# A helical minibinder against a DUF4145 domain

The chemical problem at this site was how to grip a surface made largely of polar and charged side chains, groups that already have good partners in water. The target was a eukaryotic DUF4145 domain-containing protein, and the site ran across its helices and adjoining loops. The binder was an 85-residue helical miniprotein.

Target sequence: MVIRASKDLEYILEAYLGAQGKGLHEKCTSVQRFIPQPLQKKIRYLATIRNKLVHERDFHHIPDRPRFVESYQIAERDLRAVVAKHGRKPAGQKDDVCRMM

Starting binder: NNEEILQQMAIIIQEVQDFLDKYYNGGDEDEEEQNKAIQDFLDYAIDELDGLLFEAQQEGLEDSELFAQAKAQKQALREIRSQLA

The two are predicted to dock like this:
């Protein structure tokens, strides 16, 4: 769940806003000019939890699962709104034919 | 939460410094598993440093010595990571 949530946000940032970097924090930084501060804080909250789950041996579960789920749902919704305003070009932008088909 | 941010920065800065000391002193490097662990650590540490630098900026801690150290370390790790691609 956490890994999939992080990867979904990373994909949106990378494919539609041109984000760069290996992790979710770096991706946010690379396109932070498009991302309002409240949205960025939510995405980075999710990124920190993901990094702790992968790296810290004593961190075995999400401390506040309802907060995590709510933050993810809001972050995804608001990020898609940002994409609608500023993005629309997935990787390989030379192919415009399959945009909304 | 300024104290918590600075404490977390100090912890990651020390981890990164320990990594850099080992990496540049040329310890026993031989296994493919060890190369994977190096890449995994770099990917984690770069991203964690980026996140902590953001939080520190939000709280007005850009003038701290820890902020300057974290920023420099992030850049150094990114350069190492690019050589391993």
């Amino acid at each position: 769940m956490v890994i999939r949530a992080s990867k979904d946000l990373e994909y949106i940032l990378e494919a539609y806003l041109g984000a760069q970097g290996k992790g979710l924090h770096e991706k946010c930084t690379s396109v932070q000019r498009f991302i309002p501060q409240p949205l960025q804080k939510k995405i980075r909250y999710l990124a920190t939890i993901r990094n702790k789950l992968v790296h810290e041996r004593d961190f075995h579960h999400i401390p506040d699962r309802p907060r995590f789920v709510e933050s993810y749902q809001i972050a995804e919704r608001d990020l898609r709104a940002v994409v609608a305003k500023h993005g629309r070009k997935p990787a390989g932008q030379k192919d415009d034919v399959c945009r909304m088909m | 939460n300024n104290e918590e941010i600075l404490q977390q920065m100090a912890i990651i800065i020390q981890e990164v410094q320990d990594f850099l000391d080992k990496y540049y002193n040329g310890g026993d490097e031989d296994e493919e598993e060890q190369n994977k662990a190096i890449q995994d650590f770099l990917d984690y540490a770069i991203d964690e440093l980026d996140g902590l630098l953001f939080e520190a900026q939000q709280e007005g801690l850009e003038d701290s010595e820890l902020f300057a150290q974290a920023k420099a370390q992030k850049q150094a790790l990114r350069e190492i990571r690019s050589q391993l691609a």

The binder's second helix supplied most of the initial contacts, with some help from the first and third. Each variant was made from the running best and compared with it, and swaps always refer to the binder. All structures and binding effects here were computed, and would need confirming by experiment.

## The middle of helix 2

Applied to the starting binder, F54H was predicted to be very detrimental to binding. The phenylalanine had lain against the target's Q37, Q40, K41 and R44, whose polar tips sit on hydrocarbon stems. A smaller, more polar histidine presumably suited those stems poorly, though the variant could not be placed reliably enough to check.

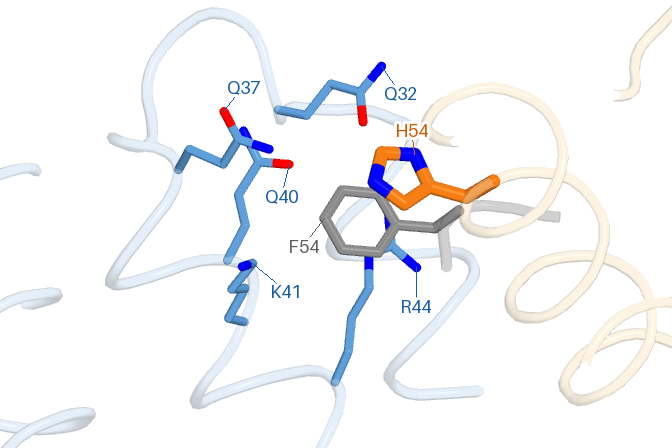
F54H beside target Q37, Q40, K41 and R44, with the old side chain gray, the new one orange and target residues blue, as in the other close-ups. The close-ups each come from a single predicted structure, whose polar contacts are dashed; some don't hold up in repeat predictions, and the text doesn't count them.

The model suggested that D50R left affinity far lower than before. The aspartate had rested against the target's H25 and E26, hydrogen-bonded to T29 and formed a salt bridge with R44. No dependable arrangement emerged for the variant, but arginine would bring a long, positive side chain up to that positive partner.

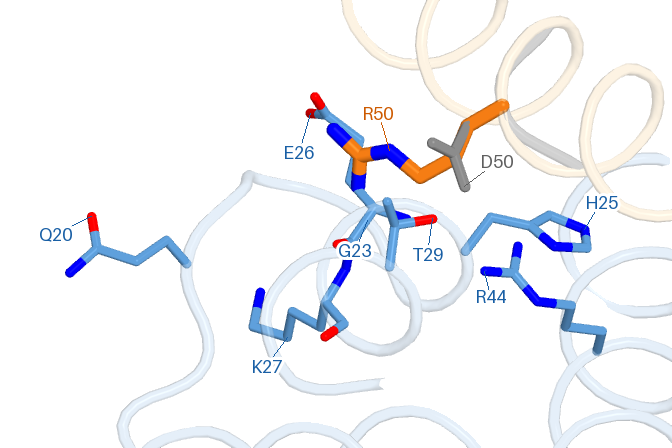
D50R, overlaid on the earlier design's pose, near target H25, E26, T29 and R44.

The D50Y variant's predicted engagement with the target faded sharply, and its position became uncertain. Tyrosine adds no positive charge, so repulsion could not be the whole story here. Losing the short carboxylate that served both target T29 and R44 was the likelier common cause.

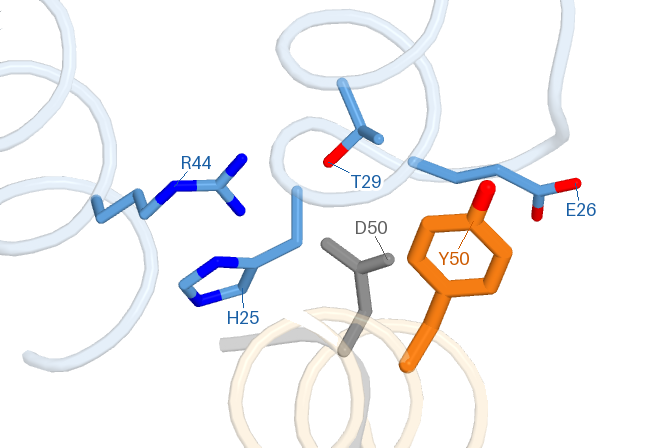
D50Y with target H25, E26, T29 and R44.

Following D47Y, the modelled complex was much less stable and had no well-defined geometry. The aspartate had sat against the target's G23 and H25, hydrogen-bonding to N51 and to the backbone of L24, H25 and E26. Those backbone groups begin a helix, where exposed amides welcome a carboxylate. A bulky phenol probably could not provide such a cap.

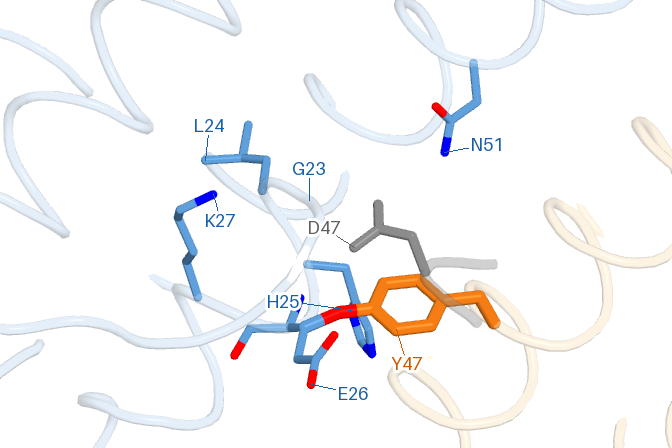
D47Y with target G23 to K27 and N51.

## Around target H55 and K52, with partner swaps

Our calculations indicated that E15S with F54Q strongly disfavored complex formation, leaving no trustworthy model of the interface. Binder E15 had hydrogen-bonded to the target's H55, which the shorter serine might not reach, while glutamine removed the ring that had covered target Q37, Q40, K41 and R44. Either loss could have mattered.

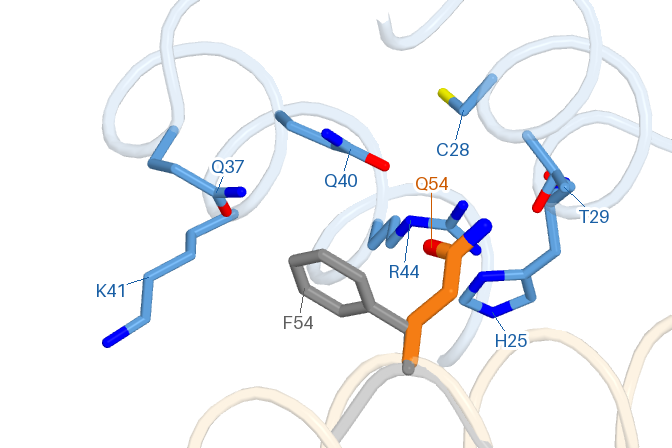
F54Q, overlaid on the earlier design's pose, near target Q37, Q40, K41 and R44.

Bearing E15I and Y44F, the binder was predicted to bind far less strongly, and its placement was again unresolved. Isoleucine could not replace the glutamate's hydrogen bond to target H55. Phenylalanine kept the ring that had lain on target N51 and H55 but lacked the hydroxyl. Both pairs had altered binder E15, which made it a suspect without proving the case.

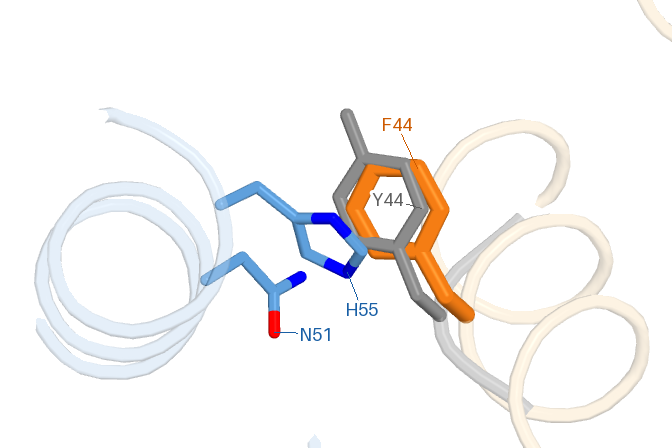
Y44F with target N51 and H55.

On the same starting binder, E48M was predicted to be highly beneficial for binding. The glutamate had only grazed the target's N51, whereas methionine settled against both N51 and K52, and binder Y44 gained a hydrogen bond to target E56. A flexible, nonpolar chain could plausibly follow the lysine's stem without the cost of stripping water from a carboxylate. This variant became the running best.

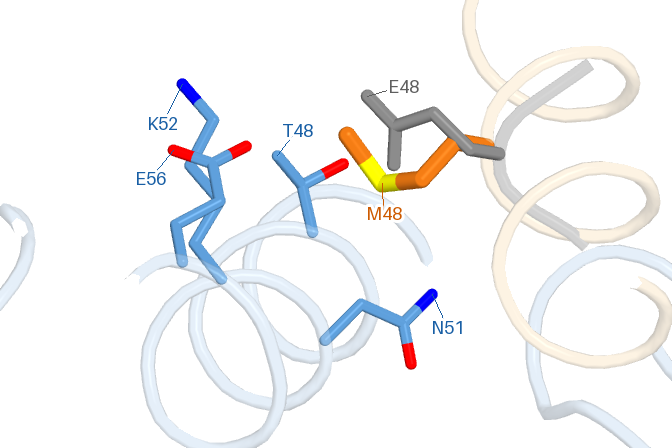
E48M with target T48, N51, K52 and E56.

## Helices 2 and 3 opposite target E26 and R44

The model suggested that F54L with R78Y lowered affinity. In the running best, binder F54 covered the target's Q40, K41 and R44, but leucine reached only R44. Tyrosine at 78 gave up the salt bridge to target E26 and found no lasting contact, although binder R81 took over that bridge. Among other shifts, binder M48 reached target T48 while Y44 lost its bond to E56. The cost could not be assigned to either swap alone.

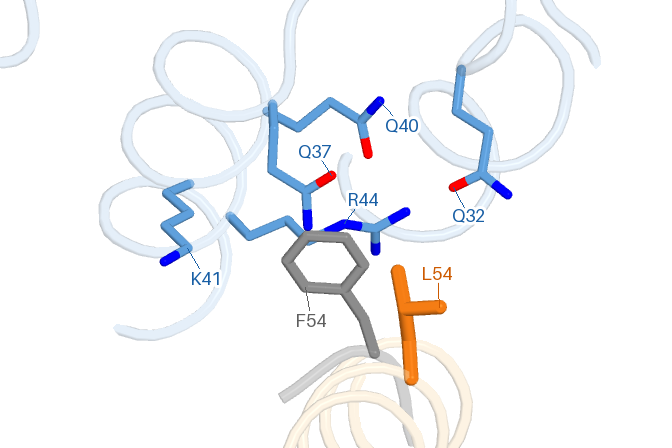
F54L with target Q37, Q40, K41 and R44.

With D47E, predicted engagement dropped steeply, and the binder no longer had a convincing position. Glutamate kept the charge and added just one methylene. That suggested the aspartate's bonds to the target's L24 to E26 backbone and N51 depended on exact reach, and that a negative charge alone was not enough.

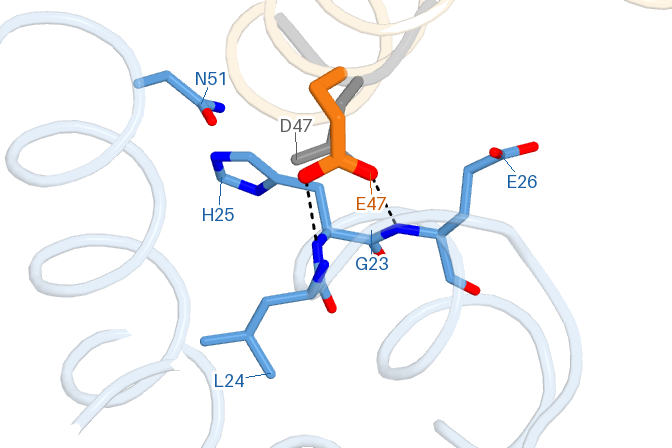
D47E with target G23 to E26 and N51.

Following D50F, the complex was computed to be far less stable, with no reliable structure to inspect. Phenylalanine could offer neither the hydrogen bond to target T29 nor the salt bridge to R44. As with tyrosine, a ring seemed a poor exchange for those polar interactions.

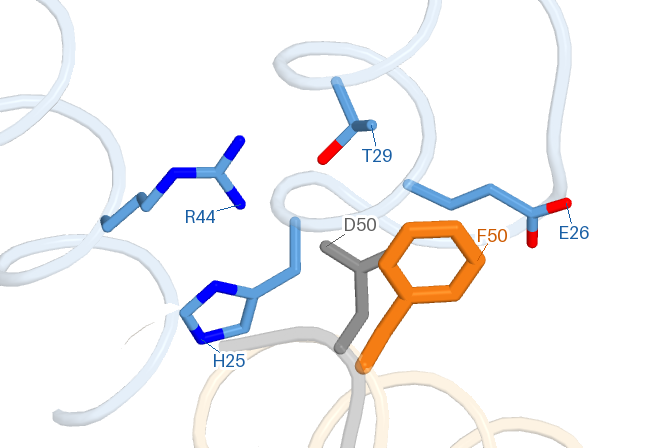
D50F with target H25, E26, T29 and R44.

Our calculations indicated that F54Y with R78K was roughly neutral toward complex formation. Tyrosine still lay on the target's Q40 and R44, though no longer on K41, and lysine maintained the salt bridge to E26. Each swap appeared to preserve the essential chemistry, a broad ring in one place and a positive charge in the other. The running best was unchanged.

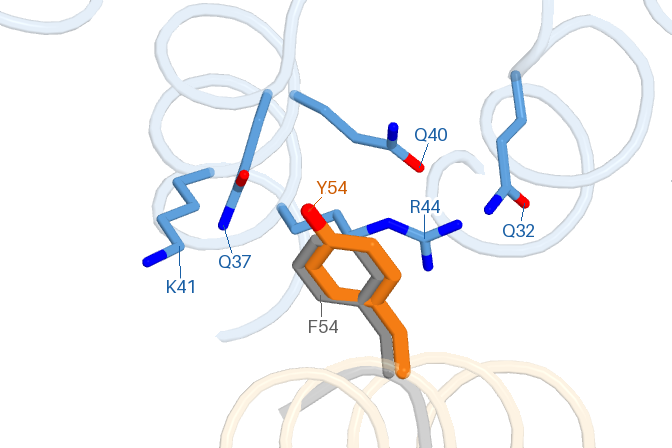
F54Y with target Q37, Q40, K41 and R44.

Bearing F54I, the binder was expected to bind less strongly. Isoleucine touched the target's T29 and R44 but left Q40 and K41. Nearby, binder D47 lost its bond to the backbone of target L24, and D50 lost contact with H25. Being hydrophobic was apparently insufficient at 54, where a compact, branched chain could not span the same surface as a ring.

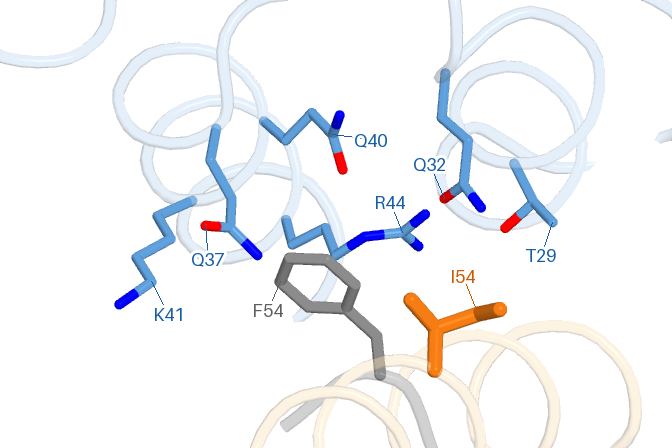
F54I with target T29, Q37, Q40, K41 and R44.

Applied together, Q8H and F54I were predicted to be detrimental to binding. The glutamine at 8 had merely brushed target K52, and histidine did little more with T48 and K52. Isoleucine again traded target Q40 and K41 for T29, while binder M48 shifted from target K52 toward T48. The outcome resembled F54I alone, with no sign of rescue by the histidine.

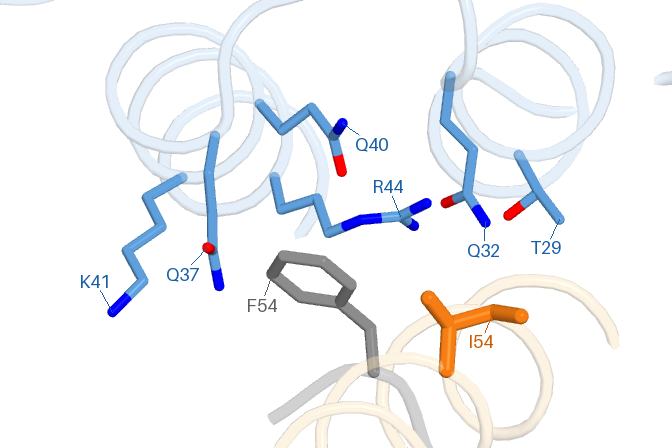
F54I, from the variant also carrying Q8H, with target T29, Q37, Q40, K41 and R44.

## Along helix 2 and onto its neighbors

The model suggested that Q58I left affinity higher than before. In the running best, the glutamine made only glancing contact with the target's Q37 and K41. Isoleucine nestled against both, and binder M48 also picked up target T48. A nonpolar group one turn beyond binder F54 probably extended the cover over these side-chain stems. Q58I joined E48M in the running best.

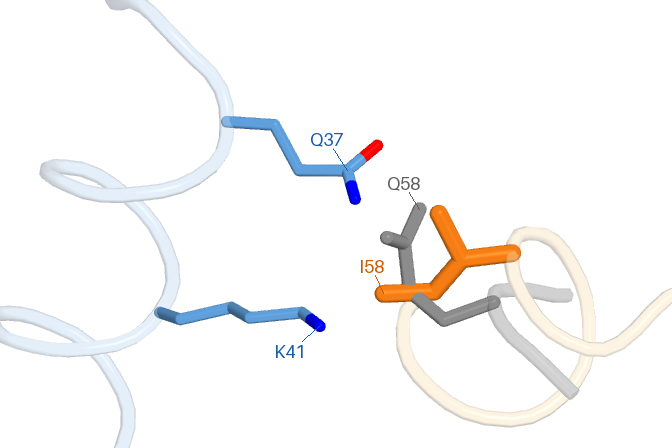
Q58I with target Q37 and K41.

When D47L was combined with D50E, predicted engagement fell greatly and the binding geometry was undetermined. Leucine could not hydrogen-bond to the target's backbone at L24 to E26 or to N51, and glutamate lengthened the side chain serving T29 and R44. Given the earlier swaps at 47, the leucine might have sufficed, so this said little about D50E alone.

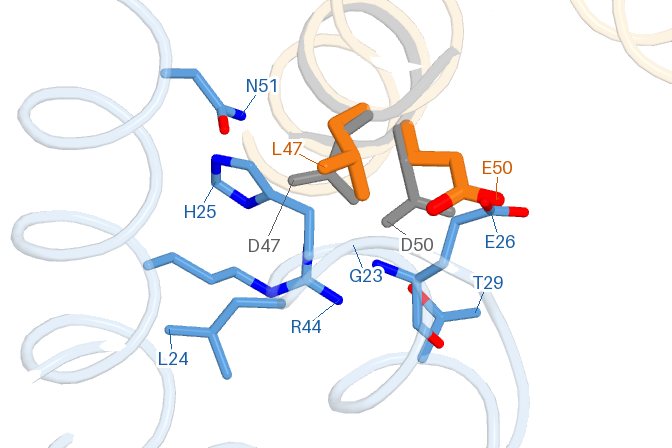
D47L and D50E, overlaid on the earlier design's pose, near target G23 to E26, T29, R44 and N51.

Following I11K and D43N, the modelled complex was more stable. The isoleucine at 11 had made no consistent contact, whereas lysine formed a salt bridge with the target's E56. Asparagine at 43 rested on target K22, as aspartate had. Binder R81 shed its like-charge approach to K22, while binder D50 and R78 lost their contacts with target E26. The new salt bridge was an attractive explanation, but neither swap was tested alone. Both were carried forward.

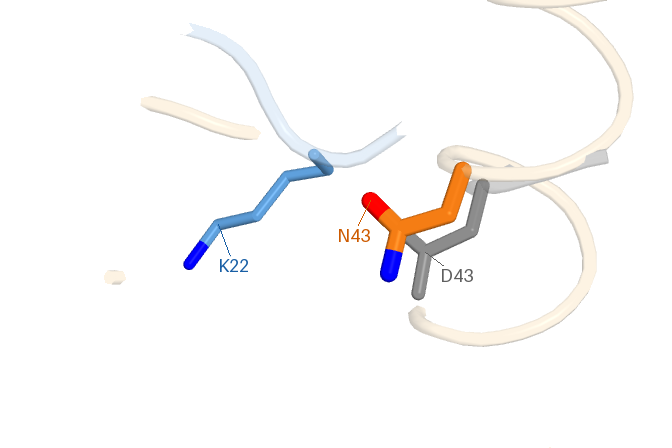
D43N with target K22.

Our calculations indicated that Q75A was about neutral toward complex formation. Neither glutamine nor alanine at this helix 3 position kept any steady contact with the target. Binder R78 regained its salt bridge to target E26 without an evident benefit, and the swap was not kept.

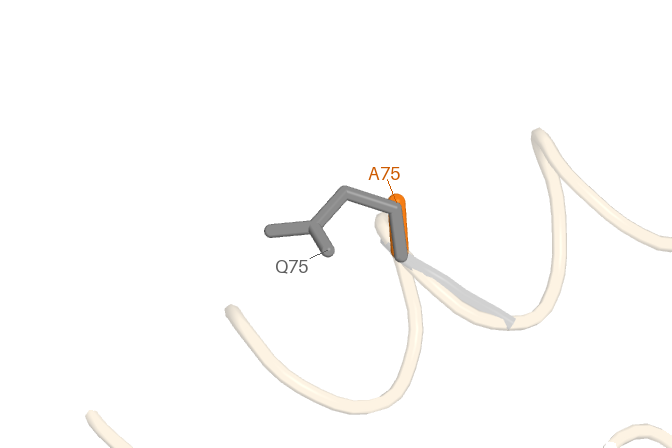
Q75A, with no target residue close enough to be drawn.

## The whole interface

The best design carried I11K, D43N, E48M and Q58I. It was predicted to bind far better than the starting design, with a confidently modelled interface.

Best binder: NNEEILQQMAKIIQEVQDFLDKYYNGGDEDEEEQNKAIQDFLNYAIDMLDGLLFEAQIEGLEDSELFAQAKAQKQALREIRSQLA

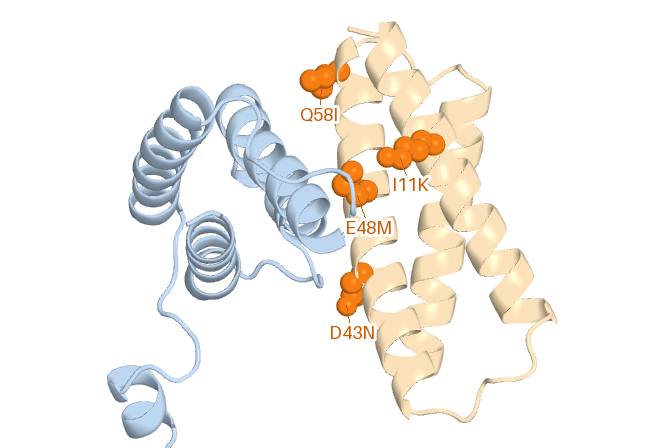
The final complex, with the target pale blue, the binder pale orange and side chains that differ from the start as orange spheres.

The predictions favored a polar center with nonpolar contacts on either side, mostly presented by helix 2. At the center, binder D47 met the target's L24 to E26 backbone and N51, and D50 met T29 and R44. Both were best left as aspartate. Even glutamate was disfavored at 47, as were arginine and aromatic rings at 50.

Around them, the calculations favored covering the stems of the target's polar residues: methionine at 48 against T48, N51 and K52, isoleucine at 58 against Q37 and K41, and a broad ring at 54 over Q40, K41 and R44. Phenylalanine served there, and tyrosine appeared tolerated. Histidine and isoleucine were to be avoided at 54, as probably were leucine and glutamine, which were tried only in pairs.

At the edges, the favored design had binder Y44 against target N51 and H55, with Y44 and K11 both engaging E56, and N43 beside K22. It kept a positive residue on helix 3, finally R81, paired with target E26. Binder E15 was worth retaining as a precaution, although its own contribution was never isolated.